The target is a DUF7768 domain-containing protein.

Target sequence: MSRMKKLIYTAMSKKNFFQKWRIVKFVLENGQVPLNPFMLFDYFLVDSIDHDLVRNSNNAIIERCDELWTFGEIADGVKKEIEIAKKLNKPIKYFDISKLPEEIKEIQENKIIFEGD

Starting nanobody, numbered sequentially along its chain: QVQLQESGGGLVQAGGSLRLSCVASGRSISGDTMVWFRQAPGKERKFVAAIEGGRTYYAESVKGRFTISRDNAKNTVHLQMNSLKPEDTAVYYCHSFDRFDLKDYWGKGTQVTVSS

Predicted complex (target, then binder):
């Protein structure tokens, strides 16, 4: 009996929203099921409603996901999502996307780069 | 399948302007995320600007100086580059990601050289 596929919350900075399809493709090619916040909550919707509603919904989605995978430099919002995943003891993976479209590469937590102010 | 062709590159003095065009053929790009990337010699390709629907996005290094726009009637994306700096020197690539076939489409690139 094969293992069930995992549901992966794909945490990413909004400045990388145009990469969402590549990120989703990567997770699928790794045999898992992606949940991408910018596909679920359209970027234009985020501007039109209370940001706390979107934030709280993403947090609830993280609770339901099996793992959290980060893509790119870590923005303040992604820091909060990492904290939630750690509190819930969910596995976390970190991916460097600086070489897109050519590759997405897993890195160790001590190699992550935080977004500038 | 889509084919992308860039034009409008060249040599320009620092502080000058250039307007790049990317003409698409084979299908309409109005529904695509369209992106400009640039690659300096020996460096990695870097994001410059993107347009998706009515929204535009810019790398911090070009914000306020570059403007991406789309002309759906001509199936064309433009990059207006003002206040050019020597660090803007690169080959500029037009890119389309087709969400239906999940493939990347790239132009051949156009050279921009900014002299000091």
């Amino acid at each position: 009996m094969s293992r069930m596929k995992k549901l992966i919350y794909t945490a990413m900075s909004k400045k990388n929203f145009f990469q969402k399809w590549r990120i989703v493709k990567f997770v699928l090619e790794n045999g898992q099921v992606p949940l991408n916040p910018f596909m679920l909550f359209d970027y234009f919707l985020v501007d039109s409603i209370d940001h706390d509603l979107v934030r709280n919904s993403n947090n609830a989605i993280i609770e339901r996901c099996d793992e959290l995978w980060t893509f790119g430099e870590i923005a303040d919002g992604v820091k909060k999502e990492i904290e939630i995943a750690k509190k819930l003891n969910k596995p976390i993976k970190y991916f460097d996307i600086s070489k897109l479209p050519e590759e997405i590469k897993e890195i160790q937590e001590n190699k992550i780069i935080f977004e500038g102010d | 399948q889509v084919q992308l062709q860039e034009s409008g590159g060249g040599l320009v003095q620092a502080g000058g302007s250039l307007r790049l065009s990317c003409v698409a053929s084979g299908r309409s790009i109005s529904g695509d995320t369209m992106v400009w990337f640039r690659q300096a010699p020996g460096k990695e390709r870097k994001f410059v600007a993107a347009i998706e629907g009515g929204r535009t996005y810019y790398a911090e290094s070009v914000k306020g100086r570059f403007t991406i726009s789309r002309d759906n009637a001509k199936n064309t994306v433009h990059l207006q580059m003002n206040s050019l700096k020597p660090e803007d020197t690169a080959v500029y690539y037009c890119h389309s990601f087709d969400r239906f076939d999940l493939k990347d489409y790239w132009g051949k690139g156009t050279q921009v050289t900014v002299s000091s």

All structures and outcomes here are computed rather than measured, with each effect judged by comparing predicted interfaces.

The first trial makes three swaps in the starting nanobody, E52Y, R55M and L102D, and predicted affinity falls. In the binder's CDR2, Glu52 and Arg55 had formed salt bridges with the target's Lys20 and Asp47, while Leu102 in CDR3 had a backbone hydrogen bond with target Lys25. The variant cannot be placed reliably, so its contacts are unknown, but neither tyrosine nor methionine can replace a charge pair. The starting design remains the current lead.

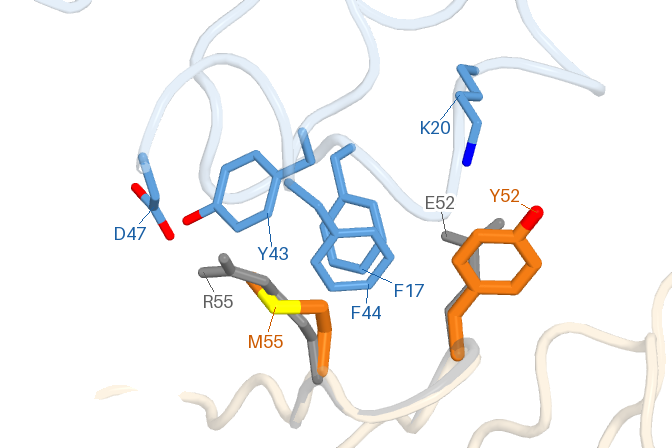
R55M and E52Y overlaid on the earlier pose near target Phe17, Lys20, Tyr43 and Asp47, with old side chains gray, new ones orange and target residues blue. Only one of the repeated predictions is pictured each time, with dashes for its possible hydrogen bonds; a bond that most other predictions lack is treated as absent in the text.

With Y57S and L102W, the design ranks higher. The binder's Tyr57 had rested against target Phe17 and Tyr43. The much smaller serine fits against target Phe17 and Phe18 and hydrogen-bonds to the backbone of Lys15. At binder position 102, tryptophan trades the backbone hydrogen bond for packing against target Val24 and Lys25. Either swap could account for the gain, which comes even though binder Glu52 now lies near the like-charged target Asp42. Both are carried forward.

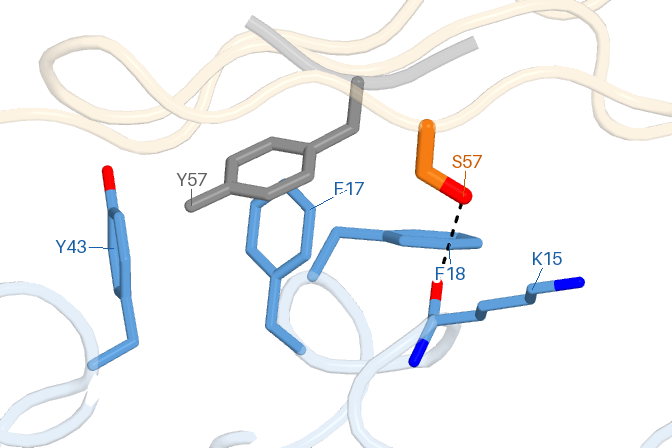
Y57S beside target Lys15, Phe17, Phe18 and Tyr43.

The next trial combines S57G, R99S and D104T, and is expected to give a far weaker binder. The swaps remove the binder's Ser57 hydroxyl, the Arg99 side chain that lay against target Trp21, and the Asp104 charge that paired with target Arg22. No dependable pose emerges, and the three losses cannot be weighed separately.

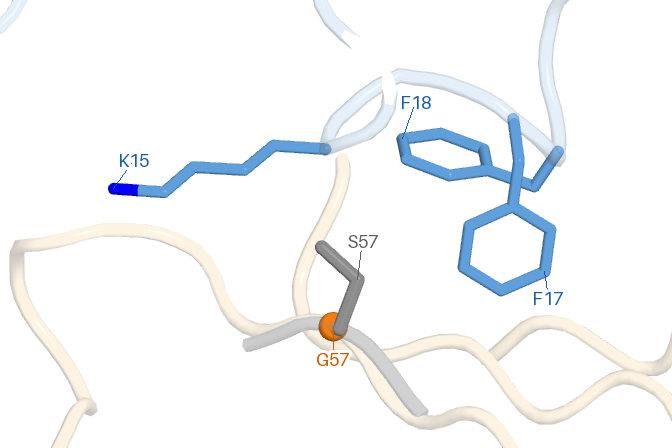
S57G with target Lys15, Phe17 and Phe18.

Pairing S57D with R99S sends predicted affinity sharply down, again leaving the binding geometry uncertain. Aspartate would bring a charge to the spot where serine meets the rings of target Phe17 and Phe18, which is plausibly costly. The loss of binder Arg99's contact with target Trp21 could also contribute.

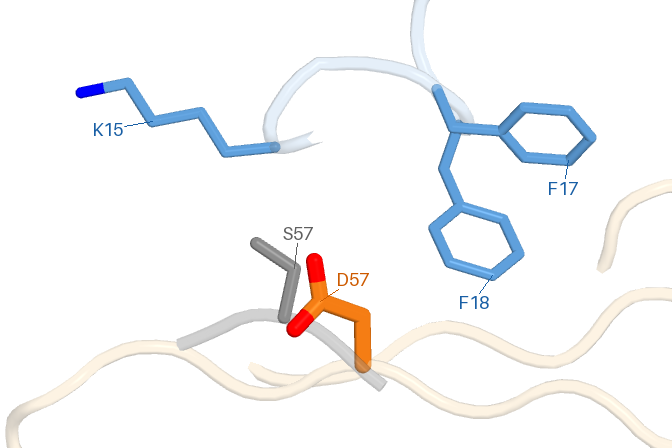
S57D next to target Lys15, Phe17 and Phe18.

G53T and F97G together rank far lower than the current lead. The binder's Gly53 only grazed target Phe44, whereas Phe97 in CDR3 leaned on target Trp21. Glycine at 97 deletes that ring and loosens the loop, and threonine at 53 may restrict the CDR2 backbone. Without a trustworthy pose, both explanations are tentative.

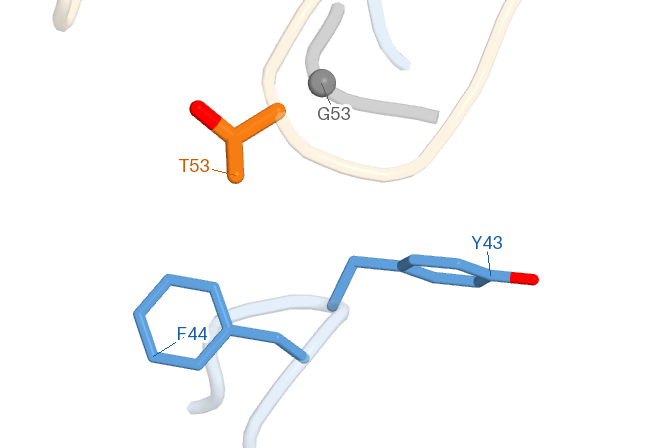
G53T near target Tyr43 and Phe44.

The single swap I51T raises predicted affinity. Ile51 in the binder's CDR2 had only brushed target Phe17, and threonine makes no consistent contact, so direct interactions don't explain the gain. Elsewhere, binder Arg45 picks up a salt bridge with target Glu102, and binder Glu52 is no longer close to target Asp42, which suggests a small shift in how the nanobody sits. Thr51 joins the current lead.

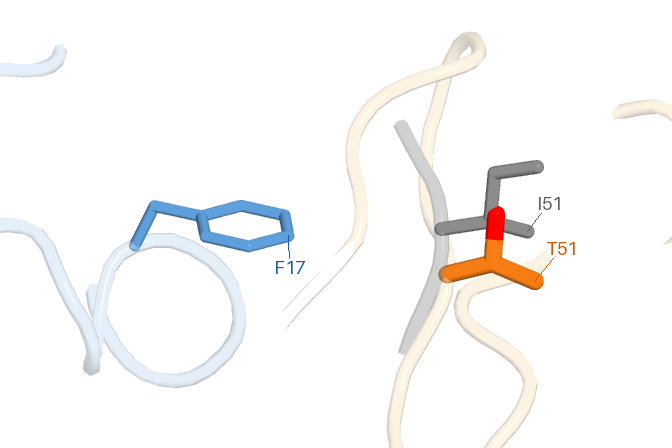
I51T with target Phe17.

Three CDR3 swaps follow, F97W, D101T and D104E, and the result is expected to be a stronger binder. Tryptophan at 97 offers target Trp21 a broader ring than phenylalanine did. Glutamate at 104, one carbon longer than aspartate, keeps the salt bridge to target Arg22 and also reaches Trp21. Binder position 101 has no lasting contact before or after.

The neighbors adjust too. Binder Arg45 lies against target Pro101, binder His95 hydrogen-bonds to target Arg22, and binder Trp102 contacts target Val24 while leaving Lys25. The binder's Glu44 loses its salt bridge to target Lys99, and its Arg99 leaves target Trp21. Better packing around Trp21 is a reasonable reading, and all three swaps are kept.

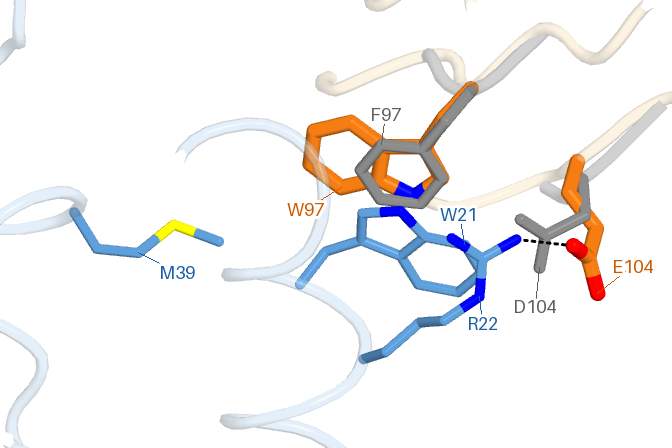
D104E and F97W near target Trp21, Arg22 and Met39, with the old binder overlaid on the new pose.

Trying W97Y alone lowers predicted affinity. Tyrosine still meets target Trp21, but the binder's Trp102 loses a contact it has with target Met39 in the current lead. The larger ring at 97 may both cover more surface and help position its neighbor.

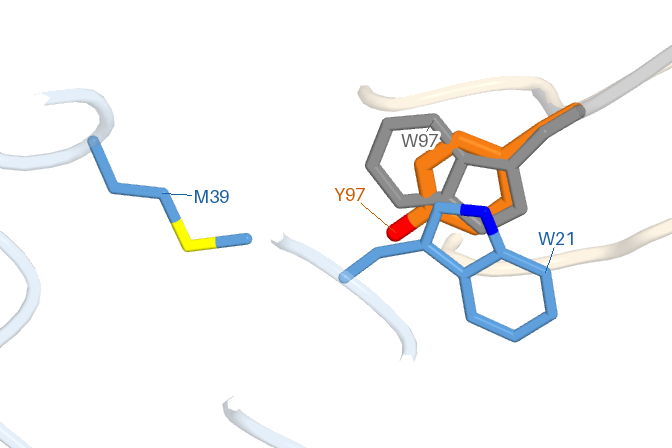
W97Y beside target Trp21 and Met39.

A trial of S57G, W97K and E104G ranks far lower. It strips away the binder's serine beside target Phe17 and Phe18, its ring against target Trp21 and its acid paired with target Arg22. Lysine would also add positive charge near that arginine, though the modelled complex is too uncertain to show where it goes.

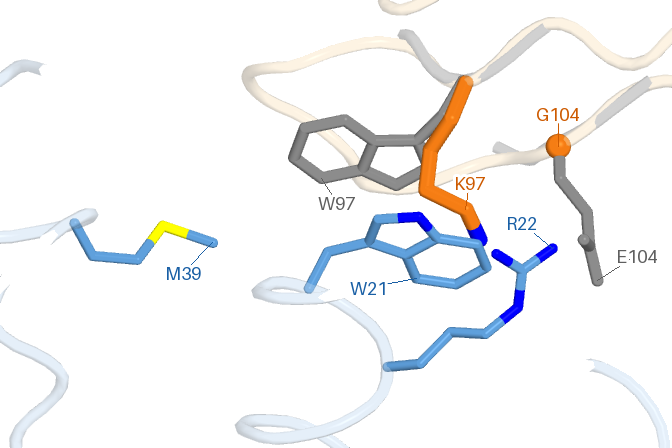
W97K and E104G overlaid on the earlier pose, with target Trp21, Arg22 and Met39.

With T51L and T56L, predicted affinity is essentially unchanged. In this comparison both CDR2 positions just skim target Phe17, as threonine or as leucine, so the added hydrophobic surface probably finds little to bury itself against. A new salt bridge between binder Arg99 and target Asp42 brings no net advantage, and the current lead keeps its threonines.

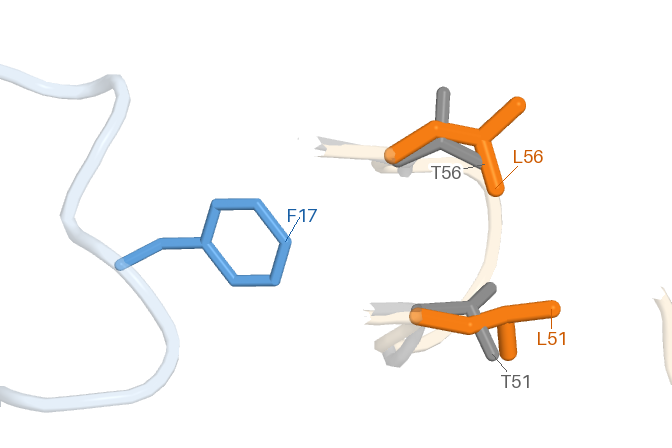
T51L and T56L with target Phe17.

T51F is expected to make a much weaker binder. Threonine's glancing contact with target Phe17 goes, and phenylalanine finds no regular partner on the target, but that hardly explains so large a drop. Since isoleucine, threonine and leucine are all accommodated here, the rigid ring may disturb the nanobody's own packing beneath CDR2.

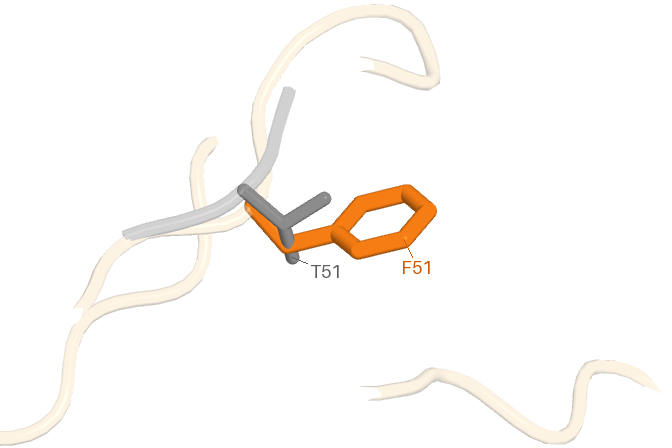
T51F, with the old binder overlaid on the new pose and no target residue near enough to draw.

Restoring the original residue with W97F ranks lower. Phenylalanine contacts target Trp21 just as tryptophan does, so the difference probably lies in how much surface each covers. This trial isolates one of the earlier CDR3 swaps: in the current lead, tryptophan at 97 is predicted to outperform both smaller aromatics.

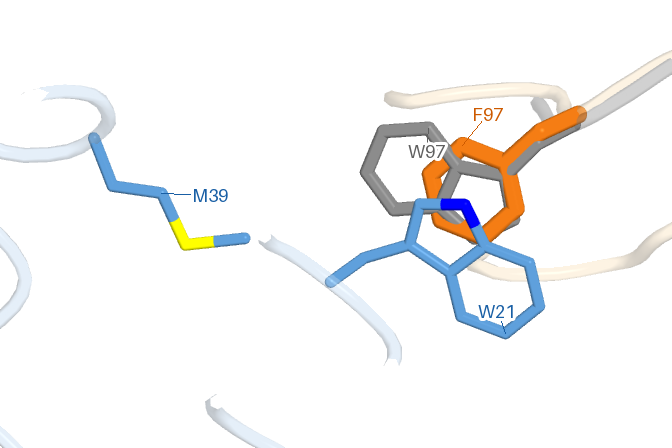
W97F next to target Trp21 and Met39.

When S57G, W97F and W102L come together, predicted affinity falls steeply. Glycine at 57 loses the hydrogen bond to target Lys15 and retains only a faint touch on Phe17. Where binder Trp102 covered target Trp21, Val24 and Met39, leucine merely grazes Lys25 and Leu28. Binder Phe97 stays against target Trp21, and binder Arg99 returns to it as Glu104 withdraws. Thinner packing in both loops likely adds up.

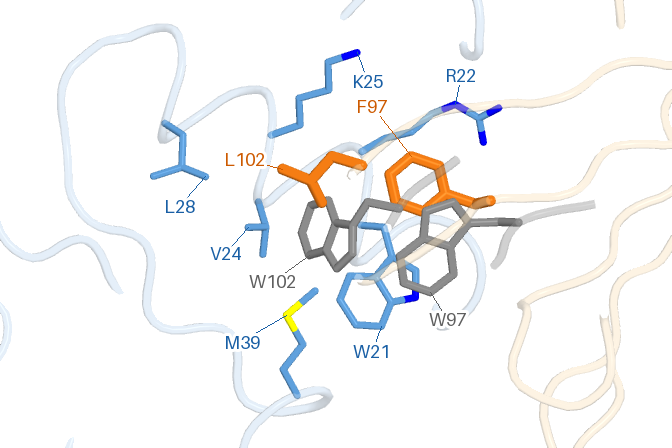
W102L and W97F among target Trp21, Arg22, Val24, Lys25, Leu28 and Met39.

In CDR1, T33D ranks far lower. The binder's Thr33 is one of several side chains surrounding target Phe18. The variant has no well-defined placement, but burying a carboxylate against that nonpolar ring would mean shedding water with little in return.

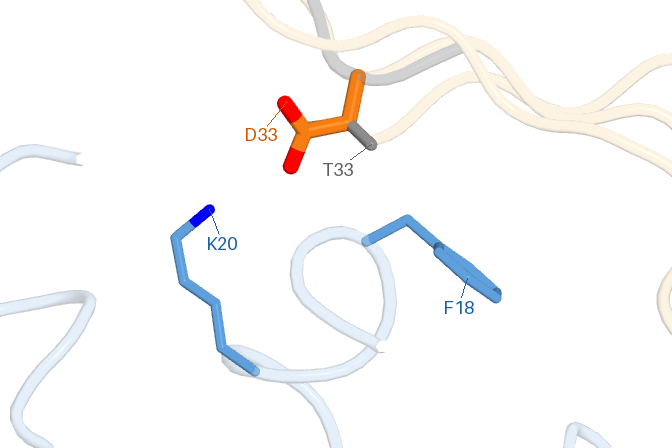
T33D overlaid on the earlier pose, near target Phe18 and Lys20.

Nearby, V35R causes a large fall in predicted affinity. The binder's Val35 gives the same target Phe18 a compact, hydrophobic surface to rest on. Arginine is long and charged and probably leaves the ring no room, although there is no reliable pose to confirm it.

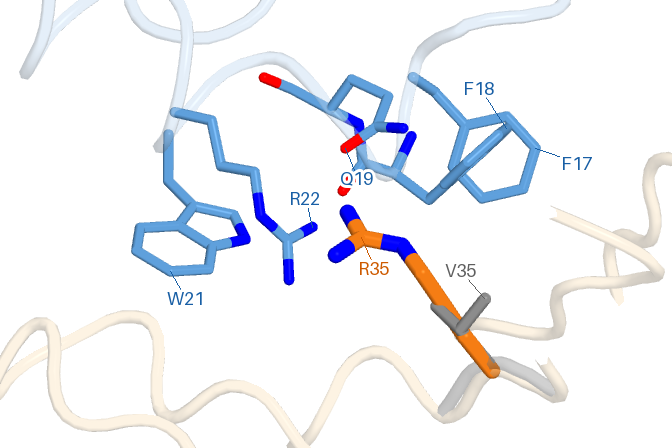
V35R overlaid on the earlier pose, with target Phe17, Phe18, Gln19, Trp21 and Arg22.

The combination E52L, S57R and E104Q is expected to bind far more weakly. It neutralizes the binder acids that paired with target Lys20 and Arg22, and puts a bulky cation where serine approached the target's Lys15 backbone. The prediction doesn't settle on a convincing complex, and any of the three swaps could be responsible.

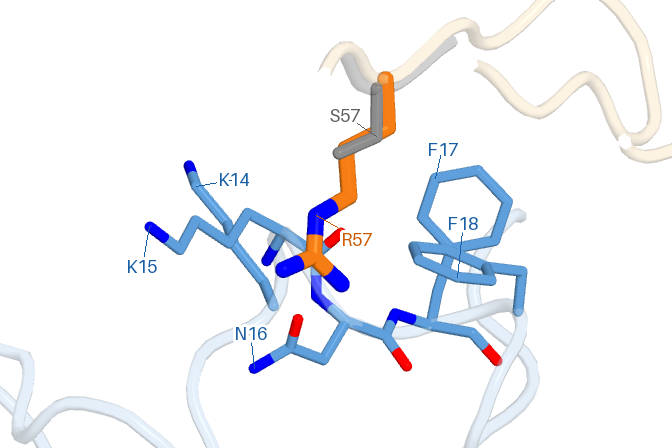
S57R overlaid on the earlier pose, alongside target Lys14 through Phe18.

On its own, S57K ranks far below the current lead. Lysine still touches target Phe18, but the hydrogen bond to Lys15 and the packing with Phe17 are gone. An added contact between binder Trp102 and target Leu28 does not compensate. This is the most direct evidence that position 57 matters, and it suggests a site suited to a short hydrogen-bonding side chain.

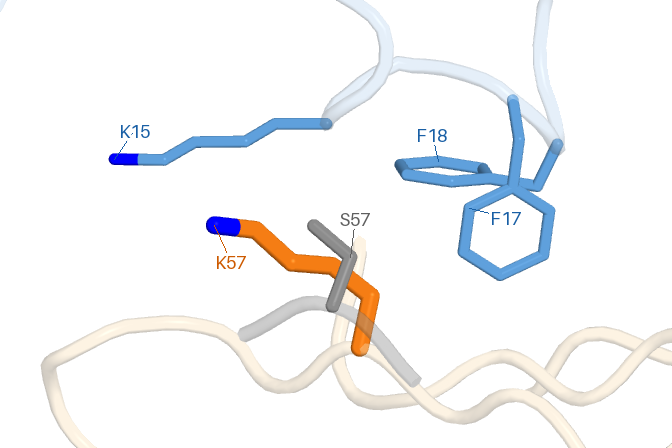
S57K beside target Lys15, Phe17 and Phe18.

With V35I, A50L and S57D, predicted affinity drops a long way. All three original binder residues touch target Phe18. Isoleucine and leucine preserve the hydrophobic character but may overfill the pocket, while aspartate adds charge at its edge. The pose is unresolved, so crowding cannot be separated from the loss of serine.

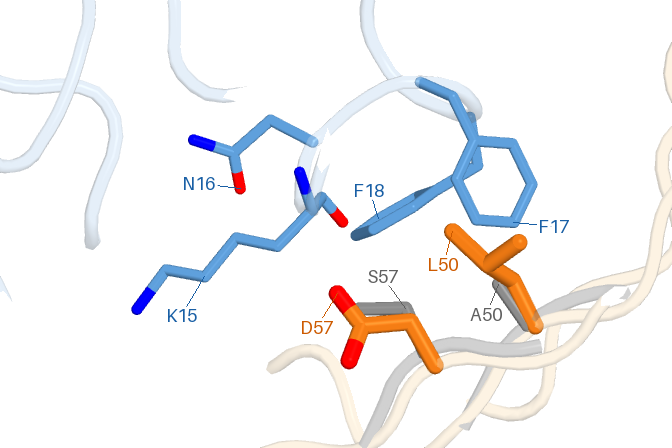
S57D and A50L overlaid on the earlier pose, with target Lys15, Asn16, Phe17 and Phe18.

R55Y, S57Q and W102I yield a design that ranks far lower. Tyrosine cannot reproduce binder Arg55's salt bridge to target Asp47, glutamine may be too long for the space beside target Lys15, and isoleucine offers less surface to target Trp21, Val24 and Met39. These are inferences from the old contacts, since the new ones cannot be assigned with confidence.

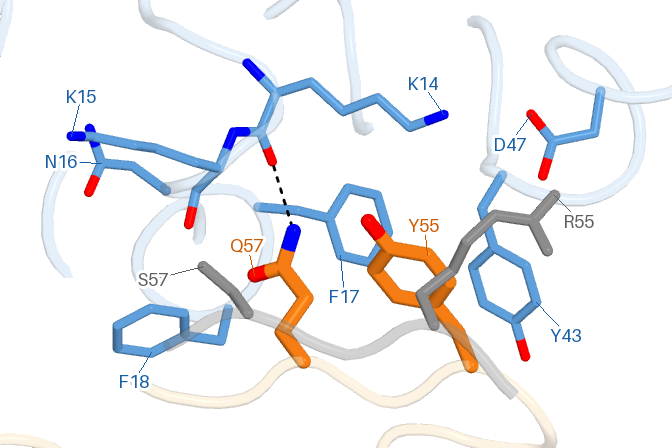
R55Y and S57Q near target Lys15, Phe17, Phe18, Tyr43 and Asp47.

The best design overall is the one from the seventh trial, carrying I51T, Y57S, F97W, D101T, L102W and D104E. It is expected to be a much stronger binder than the starting nanobody, and its interface is predicted with confidence.

Final sequence: QVQLQESGGGLVQAGGSLRLSCVASGRSISGDTMVWFRQAPGKERKFVAATEGGRTSYAESVKGRFTISRDNAKNTVHLQMNSLKPEDTAVYYCHSWDRFTWKEYWGKGTQVTVSS

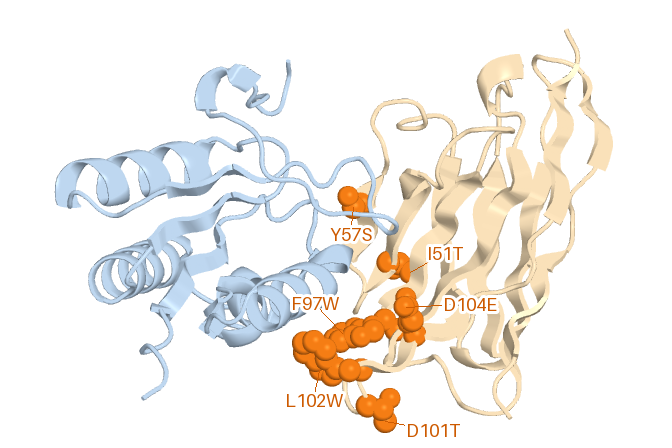
The whole final complex, with the target pale blue, the binder pale orange and side chains that differ from the start as orange spheres.

The predictions favor a binder that fits closely around the target's aromatic residues. Target Phe18 sits among the binder's Thr33, Val35, Phe47 and Ala50, where 33 and 35 do best compact and uncharged. At the edge of that pocket, binder Ser57 contacts target Phe17 and Phe18 and hydrogen-bonds to the Lys15 backbone. Target Trp21 favors broad rings: tryptophan at binder position 97, and probably at 102, which also reaches target Val24 and Met39 but was never changed alone.

Around this core, the favored design matches charges, pairing binder Glu52, Arg55, Glu104 and Arg45 with target Lys20, Asp47, Arg22 and Glu102, respectively, though no trial isolates any one pair. Binder His95 adds a hydrogen bond to target Arg22, and the nanobody's framework residues Phe37, Arg45 and Trp106 cover target Pro101.

The predictions argue against placing charge around target Phe18, replacing binder Ser57, shrinking the CDR3 tryptophans or neutralizing the paired charges in the binder's loops. At binder position 51, which scarcely meets the target, they favor a modest side chain such as threonine and strongly disfavor phenylalanine.